# Tuning an antibody against an ATP synthase epsilon chain

The target is the ATP synthase epsilon chain from Clostridiaceae: MKEIILNIITPEKKFFSGTITKLITEDKEGSLGILPGHMSMVKSLLPHICTFKTKEEKEMKAFISSGILKVDKGSIDILCDSAEWPEDIDVNRAKKAQERAEERIKTMPEGTDIKRAELALKRALIRTKIRNI

The starting binder is an antibody Fv with heavy and light chains: VH: DVQLQESGPSLVKPSQTLSLTCSVTGDLRYIQEGSWIRKFPGNRLEYMGYVDIDGEPIYNPSLKSRISITRDTSKNQYYLDLNSVTTEDTATYYCANANPRYWGQGTLVTVSA VL: DIVLTQSPATLSVTPGNSVSLSCRASQSVTFHLHWYQQKSHESPRLLIKAAKILMSGIPSRFSGSGSGTDFTLSINSVETEDFGMYFCQQDEKSPETFGGGTKLEIK

Structure prediction before any mutation:
């Protein structure tokens, strides 16, 4: 069984590139575990906490926004709108984003896109959660 | 080790739209959320708004119907559009990160007939 | 909007003396109060974040204190390069707001 290579890419940078033994990610249907030898697939990702273990047995966590997961022949590519390490998350701004999203959902001002507001809320809650673990 | 540079017109007529560009170079890890801040004559600062890491704009309510802040991540640029300007919009305009810590040099925009 | 009131508006000081600048918030901003310096023809420079955290590269004669609604920037033994404008800024609640500033000038 060969090693599997993970690339996490945002529009601004290659957020992570390295060899891993396990990835846990999440789509609309729930958690997905990916090990070396996994069948090829493409999935749409929702905002989630992504965990993976390097070949050195280091466990790593990152916030991953909406994006696309591609698994093909020993490679995992995640193309996402944003990614953050837990230590880089600004909790105060995440709380403010949560408050803005909650207000939009509650009051529904003219022009509110409820699905966008709900995704913004999900991102803010996950950002706050990952910093506490 | 990041640089921000404002560009755009220095003179705009009343009722027109003020459009500015912020170009970001250097270490982009320091600039993940772009903001616009202006300084009026008399040294008053106003935080106009920002685009967060997810691309969502957050605006000062005082400007809400007139302001648009957008970004182009492929060009590492942020944009400010301020509609229906008046002479009261005369100010030095800065781009910065959202905190803000890293600032452009500022550009004076005069709104005059 | 959270209003930040800075006092005094102008503070004249002889180099070598110490000063304190006040910033009062209209409602609690917890520790999310930041201090900036702006000299003539320069962009603002962040001095203190989160009420009391001195930024890298800022001289140790600067310090910050306070929480909630009352905050102070202190400068021990003012030097000639310290003259200019000082602003407080809060980012606890949107919109982010700045104080009206204190001008520190030579006596």

Residues are numbered sequentially along each chain, without an antibody numbering scheme. Every structure and outcome here is a prediction, with no binding measurement behind it.

The site is highly charged. The target's helices present Arg93, Lys96, Arg100, Arg116, Arg123 and Arg127 alongside Asp88, Asn92 and Glu99. Its loops add Glu12, Asp81, Ser82, Glu84 and Asp90, and a strand supplies Lys13.

At the start, heavy Glu33 forms a salt bridge with target Arg93, heavy Asp54 and Glu56 pair with arginines further along, and light Glu96 pairs with target Lys96. Each step is compared with the baseline, the best design so far.

## 1. Heavy position 32

Lysine in place of heavy Gln32, in CDR-H1, outperforms the starting design in silico. The glutamine only grazes target Lys13, the lysine finds no steady partner, and heavy Ile53 stops packing against target Ser82. These contacts do not explain the gain, though a positive charge may suit the nearby target Glu12 and Asp81. Lys32 joins the baseline.

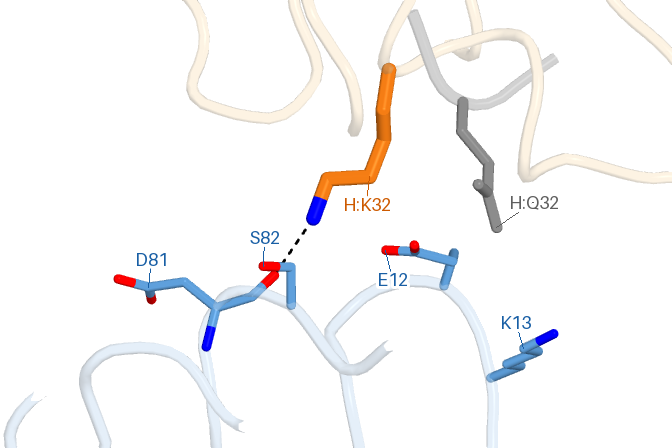
Lysine in place of heavy Gln32 near target Glu12, Lys13, Asp81 and Ser82, with the old side chain gray, the new one orange and target residues blue. Here and below, any dashes link polar atoms that lie close in one sampled model; a bond that most other predictions lack is treated as absent in the text.

## 2. Heavy position 28

With alanine in place of heavy Leu28, also in CDR-H1, the design underperforms in silico. The leucine has no steady target contact, yet the variant cannot be placed confidently on the target. Removing its bulk may alter the loop in this background, but that is a guess. Leucine stays.

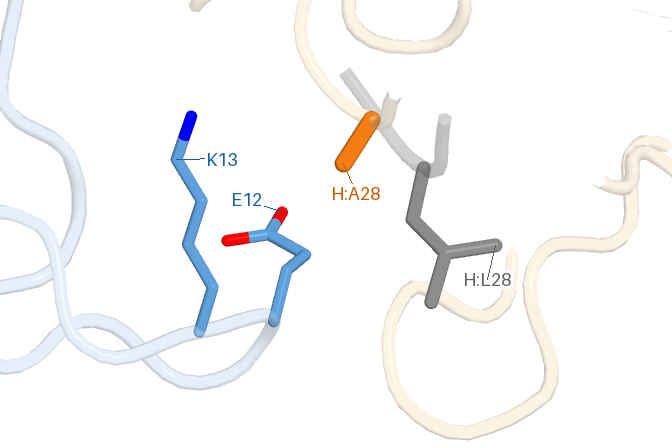
Alanine in place of heavy Leu28, with target Glu12 and Lys13.

## 3. Light position 32

Glutamine in place of light His32, in CDR-L1, performs about level with the baseline. Both side chains pack against target Asn92, so a polar residue of similar reach seems to do the same job. The swap is not kept.

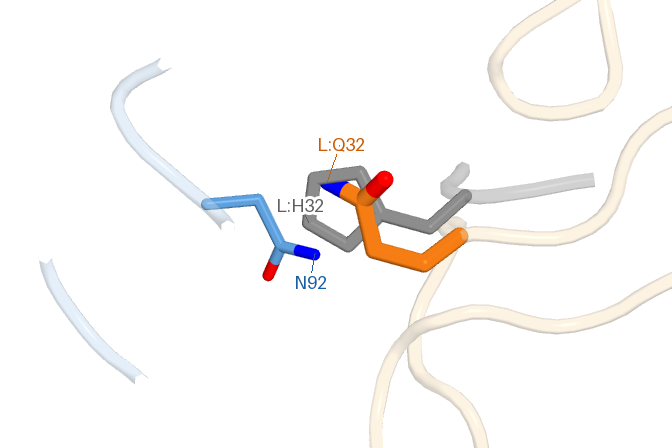
Glutamine in place of light His32, beside target Asn92.

## 4. Heavy position 58

Valine in place of heavy Ile58, in CDR-H2, underperforms in silico. The shorter side chain still packs on target Arg100, and heavy Tyr50 gains hydrogen bonds to target Arg93 and Arg100. However, heavy Ala98 loses its packing on Arg93, and light Asp91 loses its hydrogen bonding to target Asn92. Those losses may outweigh the gains, and the baseline keeps isoleucine.

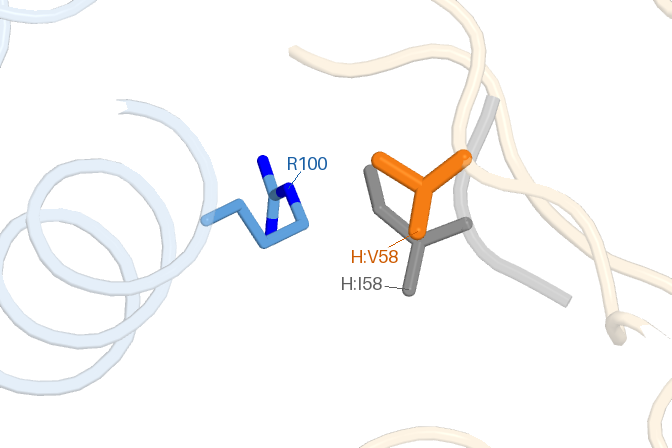
Valine in place of heavy Ile58, beside target Arg100.

## 5. Heavy position 33

Putting aspartate in place of heavy Glu33, in CDR-H1, makes the design underperform by a wide margin. The glutamate forms a salt bridge with target Arg93, while the variant has no reliable modelled position. Aspartate keeps the charge but is one carbon shorter, which suggests that reach matters here. Glu33 remains.

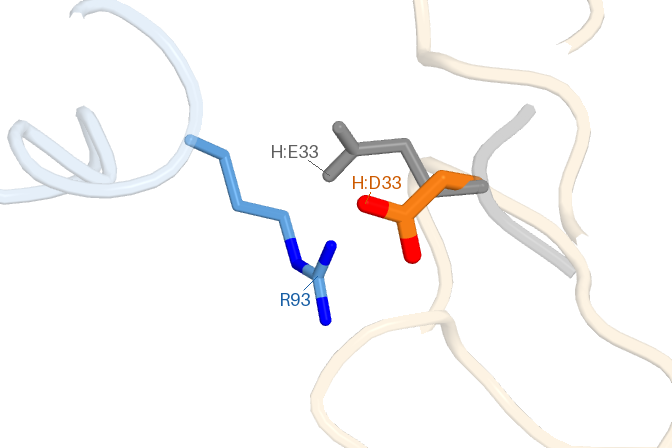
Aspartate in place of heavy Glu33, with target Arg93.

## 6. Heavy position 100

Leucine in place of heavy Pro100, in CDR-H3, underperforms severely in silico. The proline makes no steady target contact, but without it the modelled complex becomes uncertain. Its ring restricts the backbone and may hold this short loop in shape, so heavy Ala98 and Asn99 can meet target Arg93. Proline is retained.

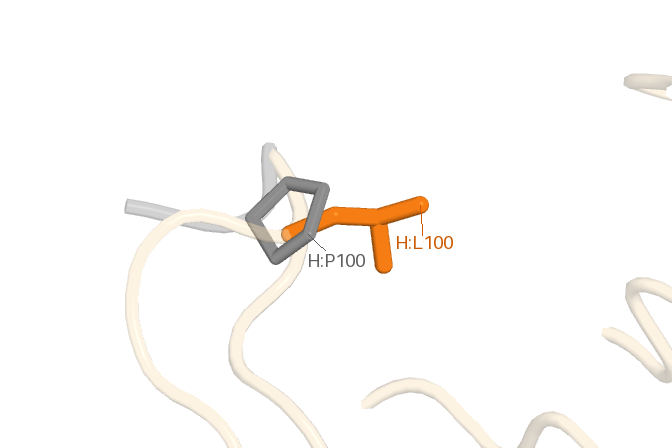
Leucine in place of heavy Pro100, with no target residue close enough to draw.

## 7. Heavy position 32

With methionine in place of heavy Lys32, the variant underperforms the baseline. Unlike the lysine, methionine packs on target Glu12, and heavy Ile53 returns to target Ser82, while light Asp91 loses a hydrogen bond to target Asn92. Added packing may be a poor trade for a positive charge beside acidic loops. Lysine stays.

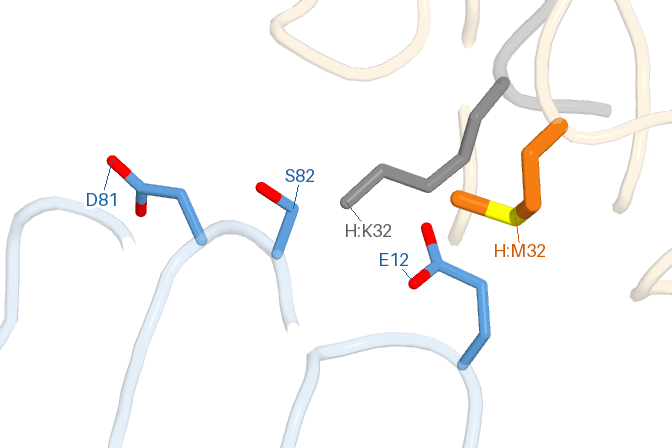
Methionine in place of heavy Lys32, near target Glu12, Asp81 and Ser82.

## 8. Heavy position 58

Glutamate in place of heavy Ile58 underperforms badly in silico. The isoleucine packs on target Arg100, and although an acid might seem a natural partner, no confident arrangement emerges. Arginine also has a hydrocarbon stem, and this position probably needs a nonpolar surface to lie against it. The swap is dropped.

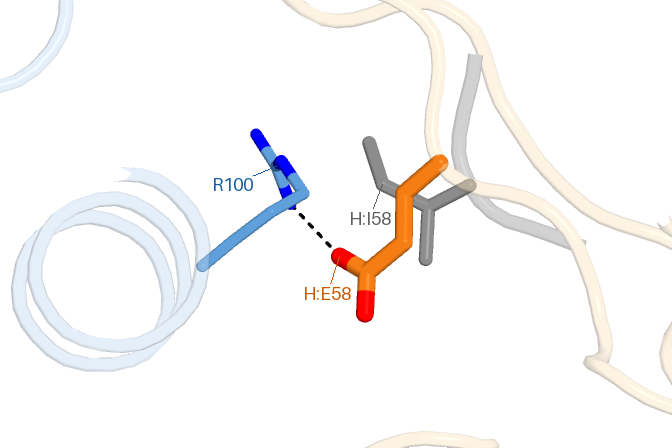
Glutamate in place of heavy Ile58, with target Arg100.

## 9. Light position 93

A large drop in computed performance follows from threonine in place of light Lys93, in CDR-L3. The lysine only brushes target Lys96, which does not explain why the variant's placement becomes unreliable. Losing the charge or adding a branch near the backbone could be responsible. The baseline is unchanged.

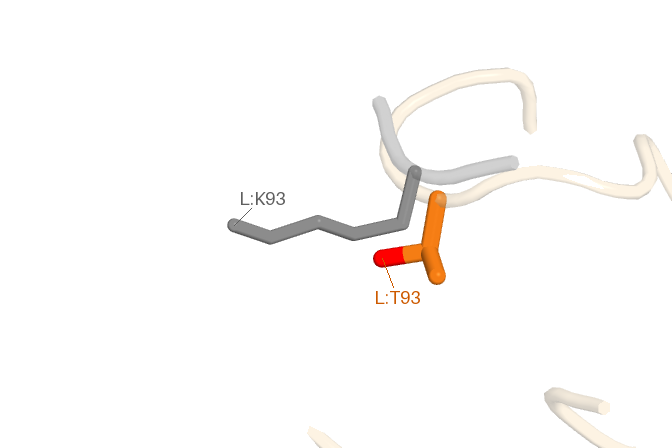
Threonine in place of light Lys93, with no target residue near enough to show.

## 10. Heavy position 99

Leucine in place of heavy Asn99, in CDR-H3, underperforms sharply. The asparagine hydrogen-bonds to target Arg93, whereas the leucine variant has no dependable modelled fit. Leucine is similar in size but nonpolar, which likely suits the charged surroundings of target Asp90 and Arg93 poorly. Asparagine stays.

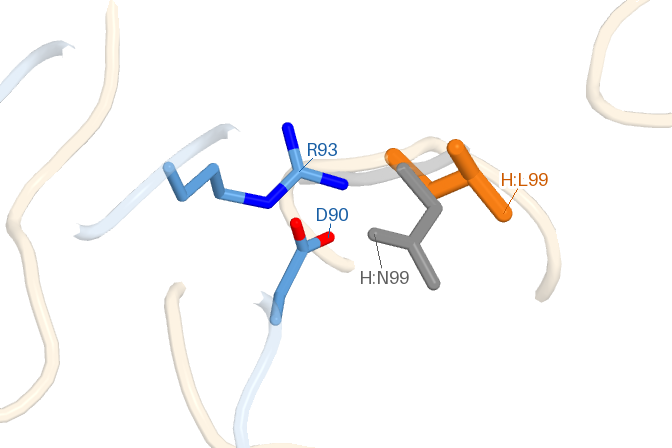
Leucine in place of heavy Asn99, near target Asp90 and Arg93.

## 11. Heavy position 32

With proline in place of heavy Lys32, the design greatly underperforms in silico. There is no steady lysine contact to lose, yet the complex can no longer be modelled with confidence. Like methionine, proline removes the charge, and it may also distort the backbone next to heavy Glu33. It is discarded.

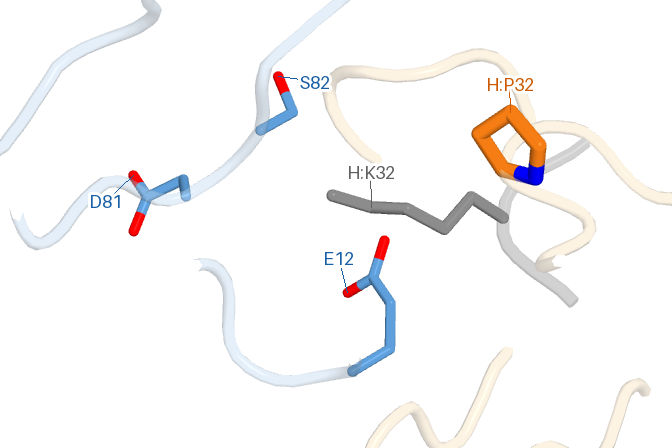
Proline in place of heavy Lys32, laid onto the earlier design's pose near target Glu12, Asp81 and Ser82.

## 12. Heavy position 99

Tryptophan in place of heavy Asn99 also underperforms by a long way. The asparagine's hydrogen bond to target Arg93 gives way to an uncertain complex. Together with the leucine result, this suggests a spot that prefers a small polar side chain. Asn99 is kept.

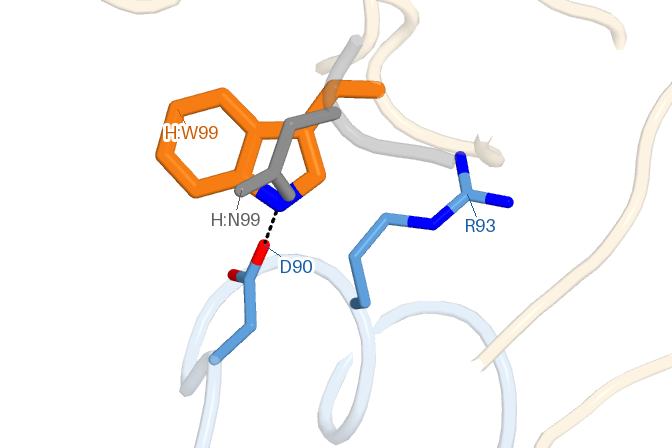
Tryptophan in place of heavy Asn99, near target Asp90 and Arg93.

## 13. Heavy position 58 and light position 94

Valine in place of heavy Ile58, together with aspartate in place of light Ser94, outperforms the baseline in silico. Valine keeps the packing on target Arg100. In CDR-L3, where serine barely reaches target Lys96, aspartate packs against it and forms salt bridges with Lys96 and Arg100.

Contacts around target Arg93 also shift. Light Glu96 gains a salt bridge to it, heavy Ala98 trades packing for a backbone hydrogen bond, and heavy Asn99 loses its hydrogen bond. Light Asp91 also gives up a hydrogen bond to target Asn92.

Valine alone underperformed on this same baseline in step 4, so the aspartate probably drives the gain, although it is not tested by itself. Both swaps carry forward.

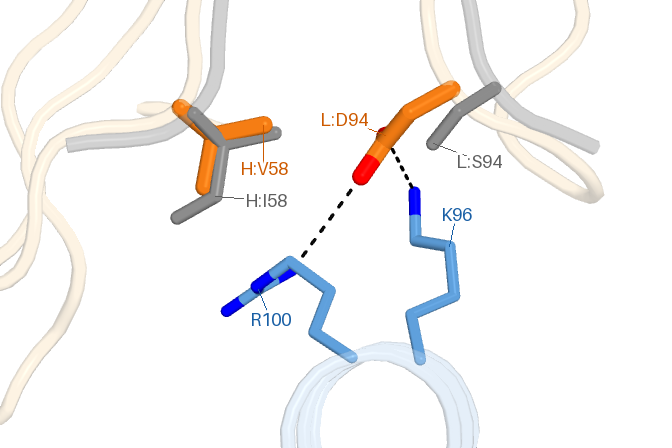
Aspartate in place of light Ser94 and valine in place of heavy Ile58, with target Lys96 and Arg100.

## 14. Light position 92

Aspartate in place of light Glu92, in CDR-L3, leaves computed performance essentially unchanged. Either acid only skims target Asn92 and Lys96. The same shortening was costly at heavy Glu33, but here there is no salt bridge to stretch. Glutamate stays.

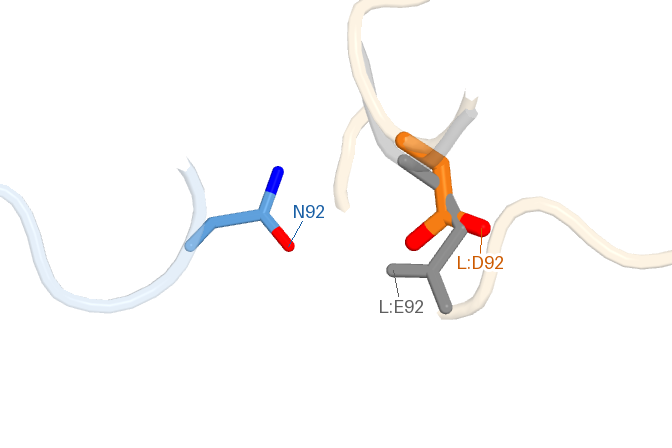
Aspartate in place of light Glu92, near target Asn92.

## 15. Light position 32

On the current baseline, glutamine in place of light His32 again comes out about even. Histidine packs on target Asn92, while glutamine now makes only glancing contact, so this packing appears to contribute little. Histidine remains.

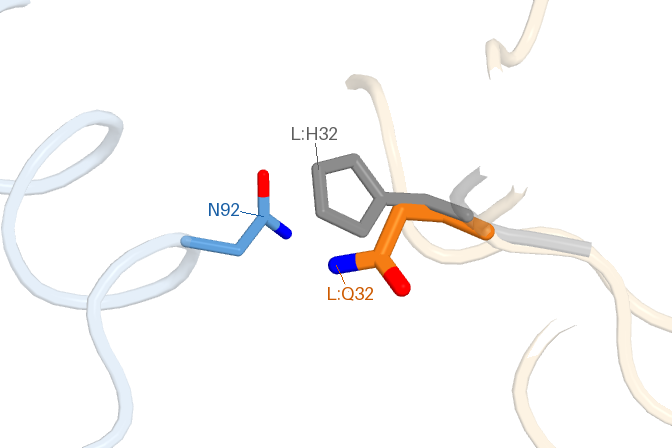
Glutamine in place of light His32, near target Asn92.

## 16. Heavy position 28

Alanine in place of heavy Leu28 outperforms the current baseline in silico. Where leucine has no steady contact, alanine lightly touches target Glu12, and heavy Tyr47 in the framework gains a hydrogen bond to target Arg93. A small shift in the antibody's seating may be responsible.

The same swap underperformed in step 2, before heavy Val58 and light Asp94 were present, so its effect seems to depend on the background. Ala28 enters the baseline.

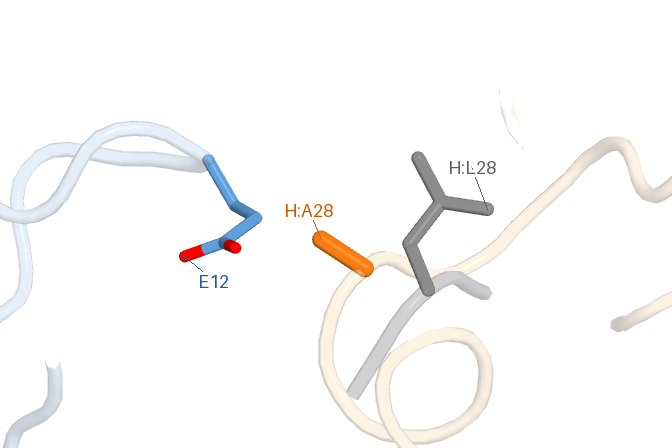
Alanine in place of heavy Leu28, near target Glu12.

## 17. Heavy position 98

With asparagine in place of heavy Ala98, in CDR-H3, the design outperforms the baseline in silico. The alanine makes only slight contact with target Arg93. Asparagine packs against it and hydrogen-bonds to both Arg93 and target Asp90. An amide can donate and accept hydrogen bonds, which likely suits these oppositely charged neighbours. The swap is kept.

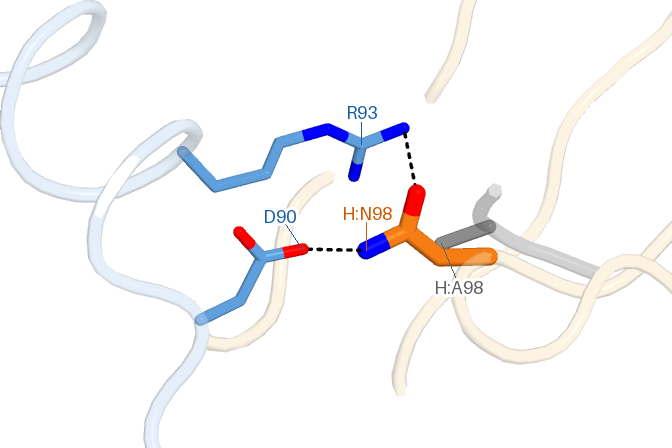
Asparagine in place of heavy Ala98, with target Asp90 and Arg93.

## The resulting design

The best design carries heavy Ala28, Lys32, Val58 and Asn98, plus light Asp94. It far outperforms the start in silico, and its interface is predicted with confidence.

Its sequence is: VH: DVQLQESGPSLVKPSQTLSLTCSVTGDARYIKEGSWIRKFPGNRLEYMGYVDIDGEPVYNPSLKSRISITRDTSKNQYYLDLNSVTTEDTATYYCANNNPRYWGQGTLVTVSA VL: DIVLTQSPATLSVTPGNSVSLSCRASQSVTFHLHWYQQKSHESPRLLIKAAKILMSGIPSRFSGSGSGTDFTLSINSVETEDFGMYFCQQDEKDPETFGGGTKLEIK

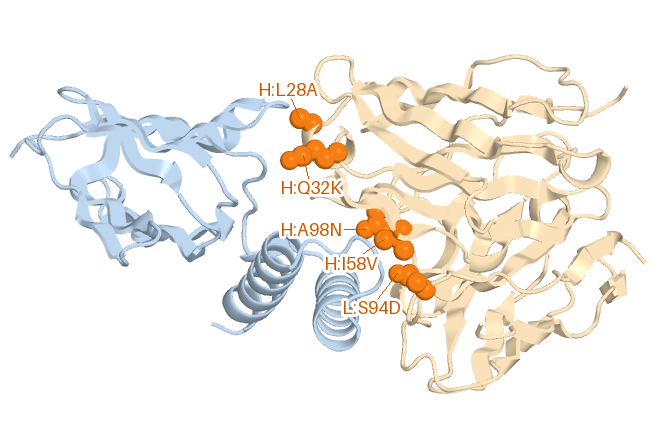
The whole final complex, with the target pale blue, the binder pale orange and side chains that differ from the start as orange spheres.

## What this target wants

The predictions favor acidic side chains facing the target's basic helices. Heavy Glu33 and light Glu96 pair with target Arg93, and light Asp94 with target Lys96 and Arg100. Heavy Asp52 meets Arg100, heavy Glu56 meets Arg116, and heavy Asp54 meets Arg123 and Arg127, though these positions are never varied.

Positive charges suit the acidic edges. In the final model, heavy Lys32 forms a salt bridge with target Glu12, heavy Arg29 with target Asp88, and light Lys93 with target Glu99. Around target Arg93, the models favor small polar residues at heavy 98 and 99, supported by heavy Tyr47 and Tyr50. Heavy 58 is best kept nonpolar against target Arg100.

The predictions argue against shortening heavy Glu33, putting an acid at heavy 58 or large hydrophobic residues at heavy 99, and giving up heavy Lys32, heavy Pro100 or light Lys93. Light 32 and 92 tolerate the conservative swaps tried, while the value of alanine at heavy 28 depends on the rest of the design.